The target is the putative ABC transporter ATP-binding protein YxlF.

Target sequence: MGEETVIATRDLTKNYNGQVAVNRLNLQVREGEIFGFLGPNGAGKTTTMLMLLGLSEPTSGEATVCGFHPNREPLQVKKIVGYLPENVGFYDDLTALQNLQFISRLNNIPDEKSLPRIRELIRMVDLAGEEKKRVGHYSRGMRQRLGIAEVLVKNPRIVFLDEPTLGLDPDGTKAMLEIIRRLSAEQKITVFFSSHLLDQVQRISSRIGIMIKGNLVAEGRIDDLAREKLGVGQECYSLEELYMKYFKEGQA

Starting binder: MIEQLEKLVKETGKYAKKGDFKKRHKELYEGFEKIYKENPGDFTPEVFKSLSNKVMKALQILVQVSTD

In silico complex, binder last:
Amino acid sequence: MGEETVIATRDLTKNYNGQVAVNRLNLQVREGEIFGFLGPNGAGKTTTMLMLLGLSEPTSGEATVCGFHPNREPLQVKKIVGYLPENVGFYDDLTALQNLQFISRLNNIPDEKSLPRIRELIRMVDLAGEEKKRVGHYSRGMRQRLGIAEVLVKNPRIVFLDEPTLGLDPDGTKAMLEIIRRLSAEQKITVFFSSHLLDQVQRISSRIGIMIKGNLVAEGRIDDLAREKLGVGQECYSLEELYMKYFKEGQA
Amino acid sequence: MIEQLEKLVKETGKYAKKGDFKKRHKELYEGFEKIYKENPGDFTPEVFKSLSNKVMKALQILVQVSTD
Repeated sequence: MGEETVIATRDLTKNYNGQVAVNRLNLQVREGEIFGFLGPNGAGKTTTMLMLLGLSEPTSGEATVCGFHPNREPLQVKKIVGYLPENVGFYDDLTALQNLQFISRLNNIPDEKSLPRIRELIRMVDLAGEEKKRVGHYSRGMRQRLGIAEVLVKNPRIVFLDEPTLGLDPDGTKAMLEIIRRLSAEQKITVFFSSHLLDQVQRISSRIGIMIKGNLVAEGRIDDLAREKLGVGQECYSLEELYMKYFKEGQA
Repeated sequence: MIEQLEKLVKETGKYAKKGDFKKRHKELYEGFEKIYKENPGDFTPEVFKSLSNKVMKALQILVQVSTD
């Protein structure tokens, strides 16, 4: 895991017509890490991702992604990021291969270069046995896994995953979390994922941020946060206890 | 504003039927930028999460395509 910061914000703020969705956020994510962005629905997690992607302009403050500014340098950021939305869309009448080819062709990648990559991606997300089925017949878990493959087509350095396991059964959740872990461990991709599900964040993240009512109330390694907040080691504390401590403070 | 996004996706769909996907992408990008500039306070996470499959796919394309 490198020490280079690839996502940085400075007092990043978003106000929607008098409602502050993100309040002076100061966040750093390092190259190659899996950073878990934890908080309840409406805490500002999606708003933060939209600003880092250049899909929402900050009210004030700054953000950089691999040194590029999302709103001033959107093409540079788009070359290096992938985004999996909570509800991923596809051309339902097309197969998995056809959906991924579409993205490759729009990026001006010739088929002879892209097809081996696409087939590898389909295998990596465990969809090789479903190649002849049209995506409209895919389960939610299959669609989410195809979404991971889609964001990887252009070989991004960073992937943003918005609630990637939401609505999946236990087996689907396990499969998705393993795919996400391998993105960092095997492909050196930096992963920034949001979740409101504590156990999932604890299972795959080395560092986390906790968002409450638009405020980043904690950032760091889970063990360090437990020591600082409760005076205990990792084995003596659950992430739920730590989260509830910060949640009560964020309610103030 | 959801209606504007739905209209944009429908109108640009004619280029996909003709196989002119690069023109579709250009028109989507320009149209989305215009709609966003005219309605910046309306692009909340709630609206974003409520988008139809087709509109969401169009926005995924805007993020996933890095040419030009």

All structures and binding outcomes here are computed predictions, not measurements.

## Variant 1: F48L

Binder residue F48, in helix 3, rests against the target's L50 and Y83. What does the replacement F48L do?

It comes out ahead of the starting binder in the prediction and becomes the parent, the design on which further variants are built. L48 only grazes target T46, L50 and Y83, while binder V63 gains contact with Y83. The smaller side chain may let its neighbors settle more closely against the target.

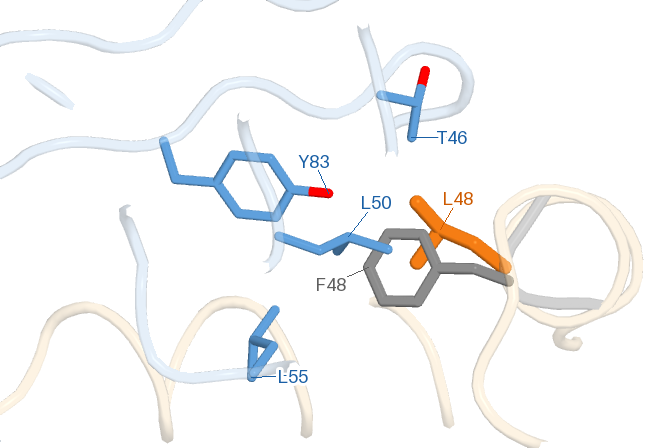
F48L near target T46, L50, L55 and Y83, with the old side chain in gray, the new one in orange and target residues in blue. In every panel, a dashed line is a polar contact in that particular model; the text counts only contacts that most of the models share.

## Variant 2: K57M

In binder helix 4, K57 lies against target G89 and Y91 and forms a salt bridge with E150. How does K57M compare?

The prediction puts it behind the parent, so K57 stays. Methionine touches target G89, F90 and Y91 but has no charge to pair with E150, and binder P45 and M56 lose contacts too. Lysine probably suits this site because it offers both a hydrocarbon stem for packing and a positive tip.

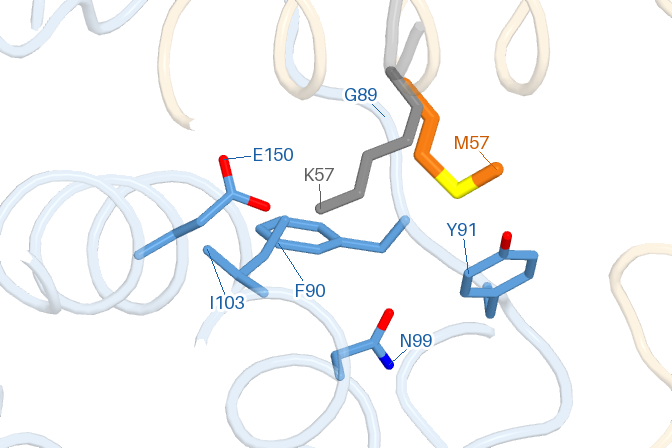
K57M among target G89, F90, Y91 and E150.

## Variant 3: T44Y

What happens with T44Y, at a binder loop position that leans on target Y16?

This variant comes out behind in the prediction and is dropped. Tyrosine still meets target Y16 but finds no further partner. Elsewhere, binder L48 picks up target L50 and binder M56 loses target V88. These small changes do not clearly explain the result.

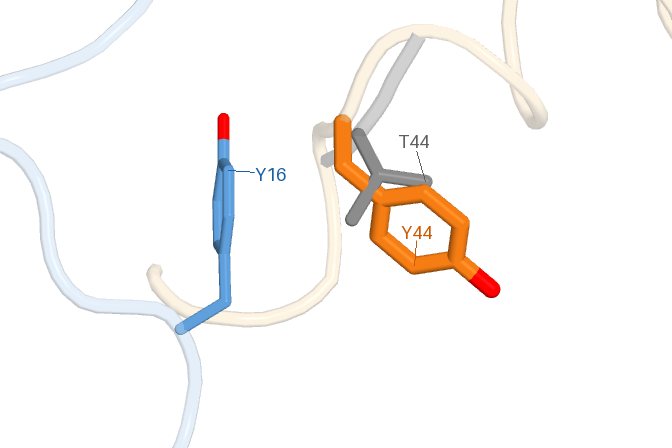
T44Y beside target Y16.

## Variant 4: N53H+L59A

On binder helix 4, N53 hydrogen-bonds to target D92, R143 and the F90 backbone, while L59 covers target L55. How does N53H+L59A fare?

It falls behind the parent in the prediction. H53 merely brushes target G89 and F90, A59 has no lasting contact, and binder M56 loses target V88 and G89. Losing either the polar network or the hydrophobic cover could be responsible, and the two cannot be separated here.

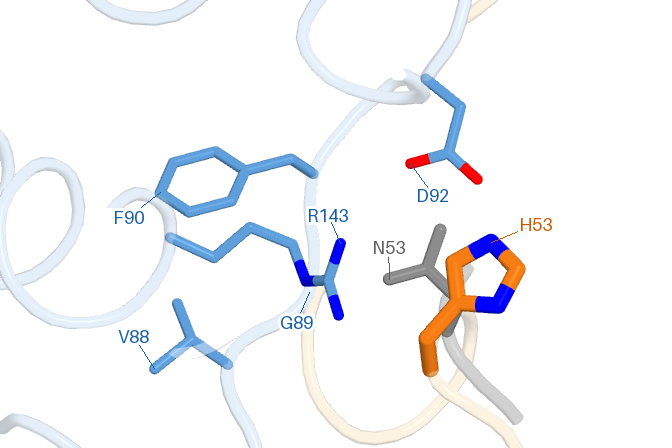
N53H with target G89, F90, D92 and R143.

## Variant 5: F43Y+P45N

The binder's loop residue F43 touches target L50 and L55 and bonds through its backbone to Y16. Binder P45, in helix 3, sits against target Y16, T46 and T47. What follows from F43Y+P45N?

The pair comes out far behind in the prediction. The binder can no longer be placed reliably on the target, so no new contacts can be read. Both replacements add polarity where the parent relies on packing, and removing proline also frees the backbone; either effect might contribute.

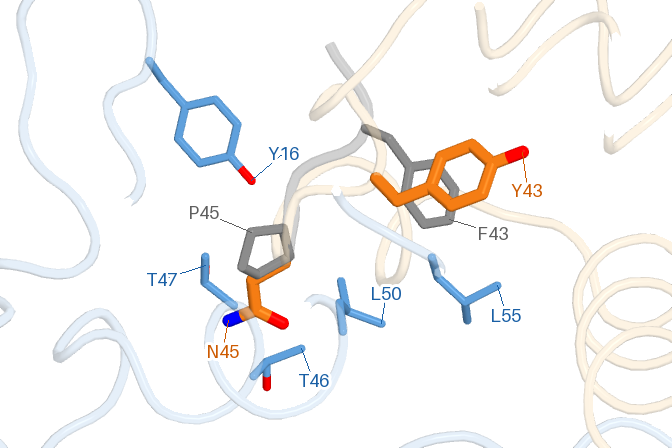
F43Y+P45N with target Y16, T46, T47, L50 and L55.

## Variant 6: Y36L+M56V

Y36, in binder helix 2, touches target S56 and hydrogen-bonds to the E57 backbone. Binder M56 spans target P85, V88 and G89. Where does Y36L+M56V land?

It is about level in the prediction, and the parent is kept. L36 makes only glancing contact with target L55, while V56 holds on to target V88 and G89. Binder Q64 loses its bond to the target's Y83 backbone. Smaller hydrophobic residues seem tolerable at both positions, although opposing effects could be canceling.

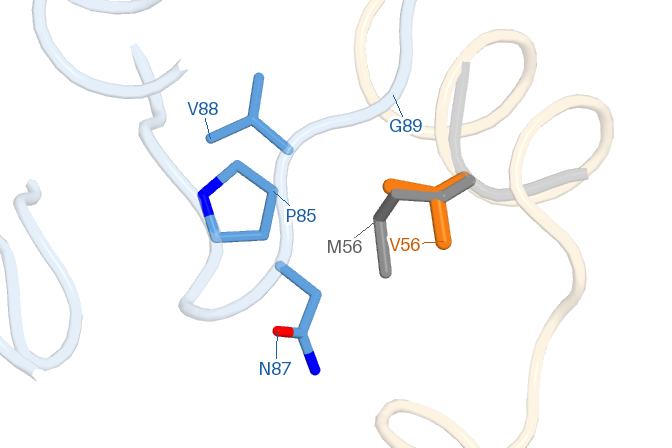
M56V near target P85, N87, V88 and G89.

## Variant 7: Q60P+I61Y

Within binder helix 4, Q60 touches target P85 and G89 and hydrogen-bonds to E150 and the G89 backbone. Its neighbor I61 nestles among target F102, I103 and L106. What does Q60P+I61Y bring?

In the prediction it ends up far behind the parent, with no trustworthy arrangement of the complex. Proline could distort the helix and cannot supply glutamine's hydrogen bonds, while tyrosine might crowd the hydrophobic patch. Neither can be blamed alone.

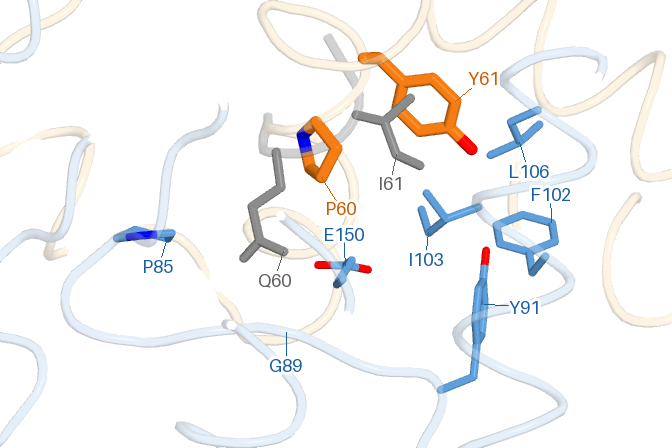
Q60P+I61Y with target P85, G89, F102, I103, L106 and E150.

## Variant 8: Q60F+L62F

Binder Q60 bonds to target G89 and E150, and binder L62 makes a backbone hydrogen bond to target K78. What about Q60F+L62F?

This combination comes out behind in the prediction. F60 lies against target P85, V88, E150 and V151, and F62 adds target L55 while keeping its backbone bond. The added packing may not repay the loss of glutamine's hydrogen bonds and of contacts made by binder P45 and M56.

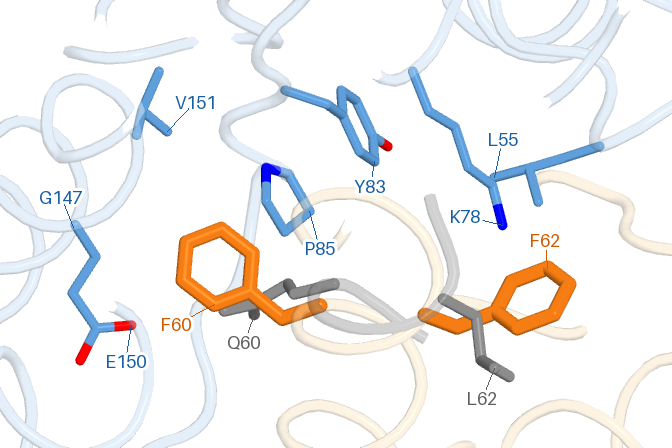
Q60F+L62F among target L55, K78, P85, E150 and V151.

## Variant 9: M56H+Q60R

Binder M56 and Q60, a helical turn apart, both rest on the target loop around P85 and G89, with Q60 also bonding to target E150. How does M56H+Q60R do?

The prediction leaves it far behind the parent and gives no dependable placement of the binder. Arginine might look like a partner for target E150, but its length, with a histidine ring close by, may be hard to accommodate. Without reliable contacts, that remains a guess.

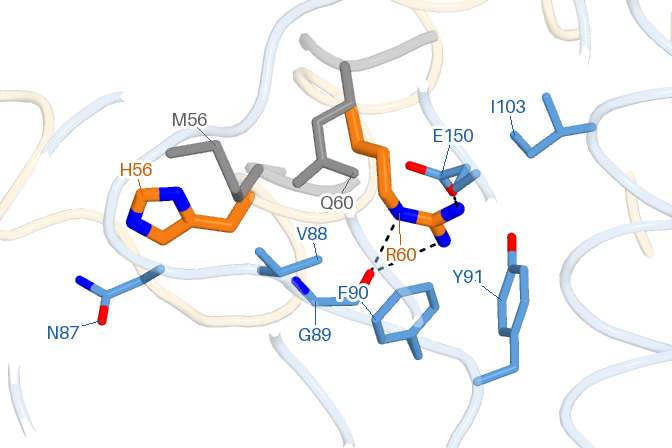
M56H+Q60R near target N87, V88, G89, Y91 and E150.

## Variant 10: Y29D+L62V

Y29, in binder helix 2, skims target P74 and K78, and the backbone of binder L62 bonds to that same lysine. What is the effect of Y29D+L62V?

It comes out far ahead in the prediction, and both replacements enter the parent. D29 forms a salt bridge with target K78, and V62 keeps the backbone bond. Binder Y36, V65 and D68 gain contacts with target L55, N107 and K79, respectively. The charge pair or an easier fit around the smaller valine could explain the gain; this variant alone cannot say which.

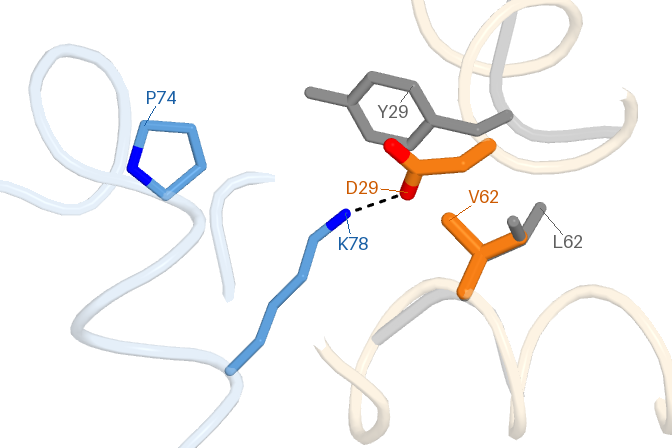
Y29D+L62V with target P74 and K78.

## Variant 11: F43M+P45L

Binder F43 still touches target L50 and L55 and bonds to Y16, while binder P45 meets target Y16, T46 and T47. How does F43M+P45L turn out?

It lands far behind in the prediction, and the modeled complex is too uncertain to interpret. Both new residues are hydrophobic, so added polarity cannot be the whole explanation for trouble at this pair of positions. Shape, or the rigidity of proline, probably matters.

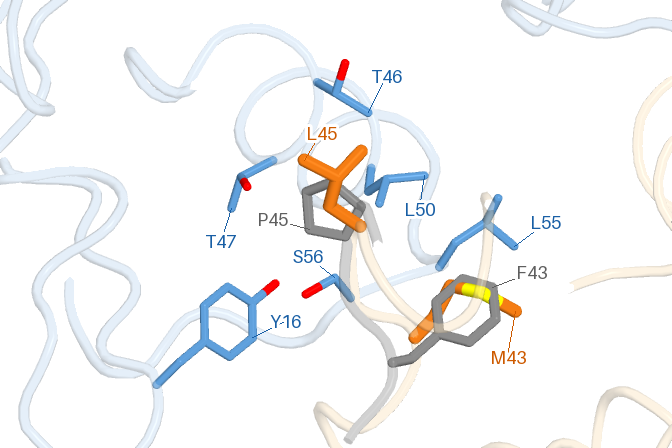
F43M+P45L near target Y16, T46, T47, L50 and L55.

## Variant 12: A16R+R24F+G41N

In the binder, A16 of helix 1 has no steady partner, R24 of helix 2 grazes target Y91, and loop residue G41 grazes target Y16. What comes of A16R+R24F+G41N?

The trio comes out ahead in the prediction and becomes the parent. R16 lies against target Y91 and F102, and F24 against target F102 and L106. N41 touches target Y16 and N17 and hydrogen-bonds to K14 and N17. Together, wider cover of the hydrophobic patch and new polar bonds appear to outweigh contacts lost by binder F43, K57 and I61.

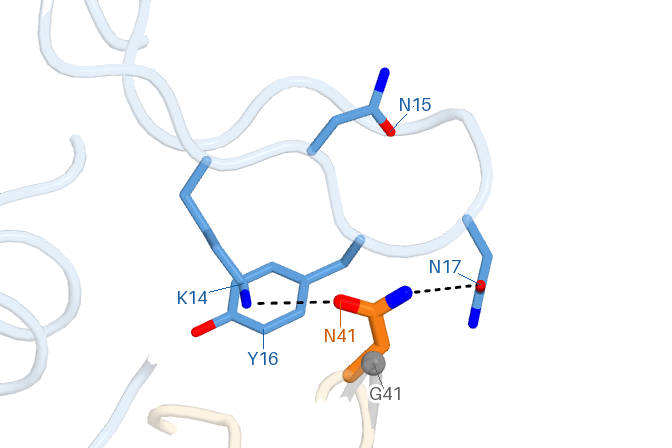
G41N beside target K14, N15, Y16 and N17.

## Variant 13: Q64N

At the end of binder helix 4, Q64 bonds through its side chain to the target's Y83 backbone, and through its backbone to target K154. What does Q64N change?

The prediction has it roughly even with the parent, which keeps Q64. Asparagine preserves both bonds and also rests on target Y83, with scattered gains and losses elsewhere. The shorter amide seems able to do the same job.

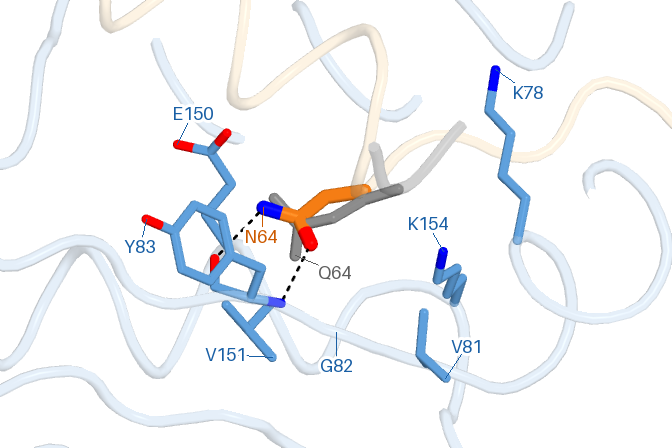
Q64N among target V81, G82, Y83 and K154.

## Variant 14: Y36W+M56K+V63I

Binder Y36 lies along target L55, S56 and E57, bonding to the E57 backbone. Binder M56 covers target P85, V88 and G89, and binder V63 meets target L53, L55 and Y83. How does Y36W+M56K+V63I compare?

It comes out behind in the prediction and is set aside. W36 touches target L55 and bonds to its backbone, K56 contacts only target N87, and I63 keeps target L55 and Y83 but loses L53. Each position reaches less of the target, so any of them may contribute.

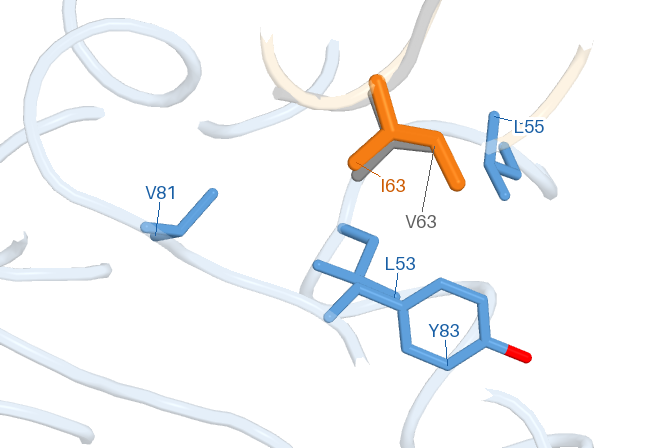
V63I with target L53, L55, V81 and Y83.

## Variant 15: N41Y+T44F

Binder loop residues N41 and T44 both touch target Y16, and N41 hydrogen-bonds to target K14 and N17. What happens with N41Y+T44F?

This variant is far behind the parent in the prediction. The binder shifts, taking Y41 to target P74 and F44 to target L53, L55, K78 and V81, while binder D29, Y36 and F43 lose contacts. The rings may fit poorly beside target Y16 and favor a different hydrophobic surface.

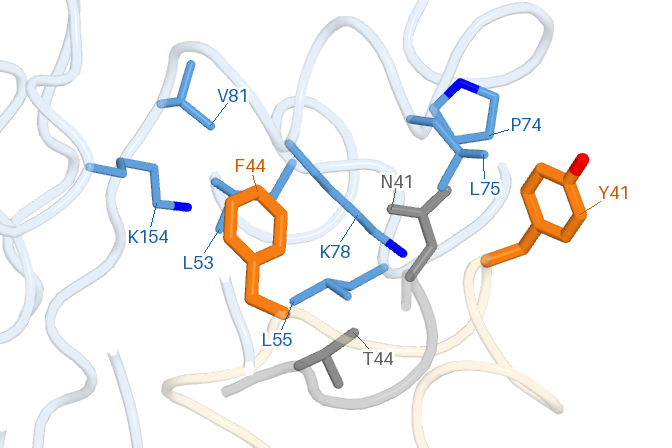
N41Y+T44F near target L53, L55, P74, K78 and V81, with the old binder laid onto the new pose.

## Variant 16: D29Y

Binder D29 forms a salt bridge with target K78. What does D29Y, a return to the starting residue, do?

It finishes about level in the prediction, and D29 stays. Tyrosine only brushes target L75 and K78, so the salt bridge appears dispensable in this parent. That points to L62V as the likelier source of the gain in variant 10, though the binder has changed elsewhere since then.

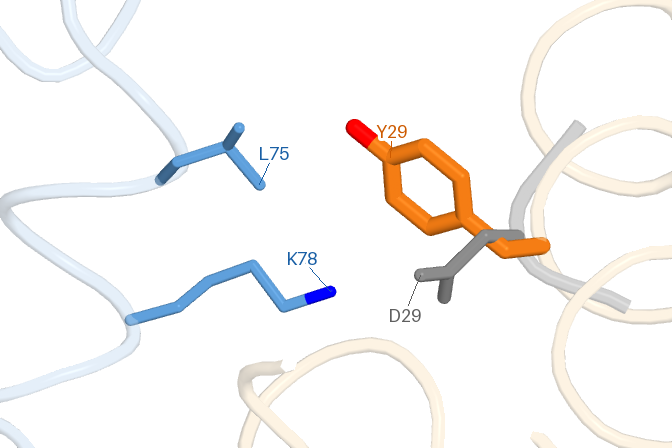
D29Y beside target L75 and K78.

## Variant 17: E33M

E33, in binder helix 2, has no persistent contact with the target. How does E33M fare?

Variant and parent come out about even in the prediction, and E33 is retained. Methionine finds no steady partner either, which probably explains why trading a charge for a hydrophobic side chain matters so little.

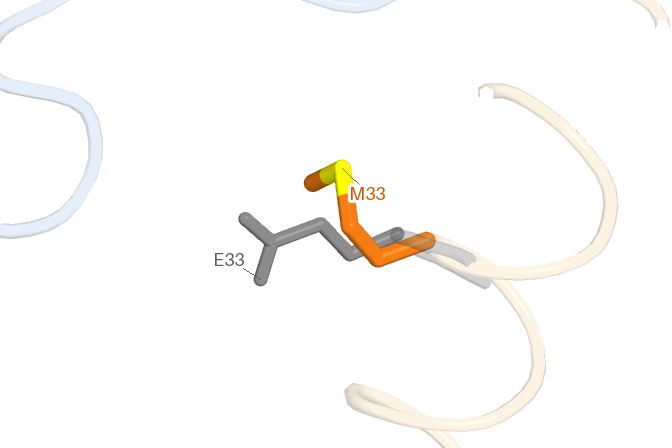
E33M, with no target residue close enough to be drawn.

## Variant 18: F43L+D68F

Binder F43 rests on target L50 and L55, while D68, at the binder's tail, skims target K79. Where does F43L+D68F land?

The prediction places it about level, leaving the parent unchanged. L43 touches target L55 and makes a backbone bond to Y16, F68 has no stable contact, and binder Y36 loses its S56 contact and E57 bond on the target. Since position 43 accepts leucine, the loss of binder P45 becomes the stronger suspect in variants 5 and 11, though it is never tested alone.

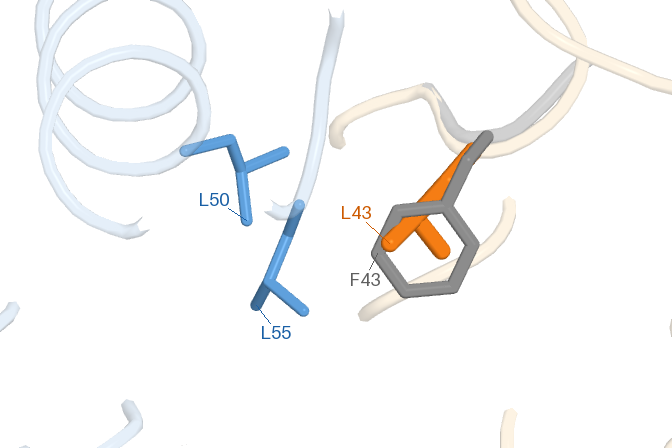
F43L near target L50 and L55.

## The resulting design

Which design leads overall?

Variant 12 does, coming out far ahead of the starting binder in the prediction, with a confidently modeled interface. It carries A16R+R24F+Y29D+G41N+F48L+L62V.

Final binder: MIEQLEKLVKETGKYRKKGDFKKFHKELDEGFEKIYKENPNDFTPEVLKSLSNKVMKALQIVVQVSTD

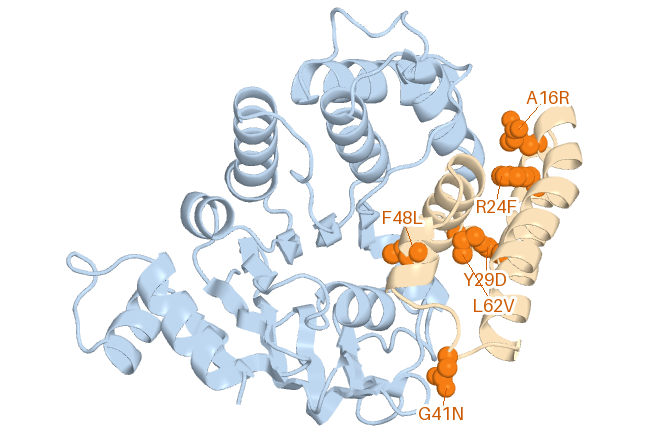
The whole final complex, with the target in pale blue, the binder in pale orange and side chains that differ from the start as orange spheres.

## What the target wants

What do the predictions favor in a YxlF binder?

They favor a helix 4 that combines packing with well-placed polar groups. The clearest case is lysine at binder position 57, opposite target E150. Variants with several replacements also support keeping binder N53 and Q60, whose amides bond to the target's G89 and F90 backbone and nearby charged side chains. Around them, the leading design has nonaromatic hydrophobic residues at 56, 59, 61 and 63. Modest size is favored at 48, as leucine, and probably at 62, as valine.

On one flank, binder R16, F21 and F24 cover the target patch around F102 and L106. On the other, binder N41, T44 and P45 fit around target Y16, with a hydrophobic residue at 43 reaching target L55. The support for R16, F24 and N41 applies to them as a group. Binder positions 29 and 33 show some freedom, and 64 accepts either amide.

The predictions argue against methionine at 57 and aromatic rings at 44. Every variant that replaces binder P45 or Q60, or puts histidine or lysine at 56, also comes out behind, although always in company with other replacements.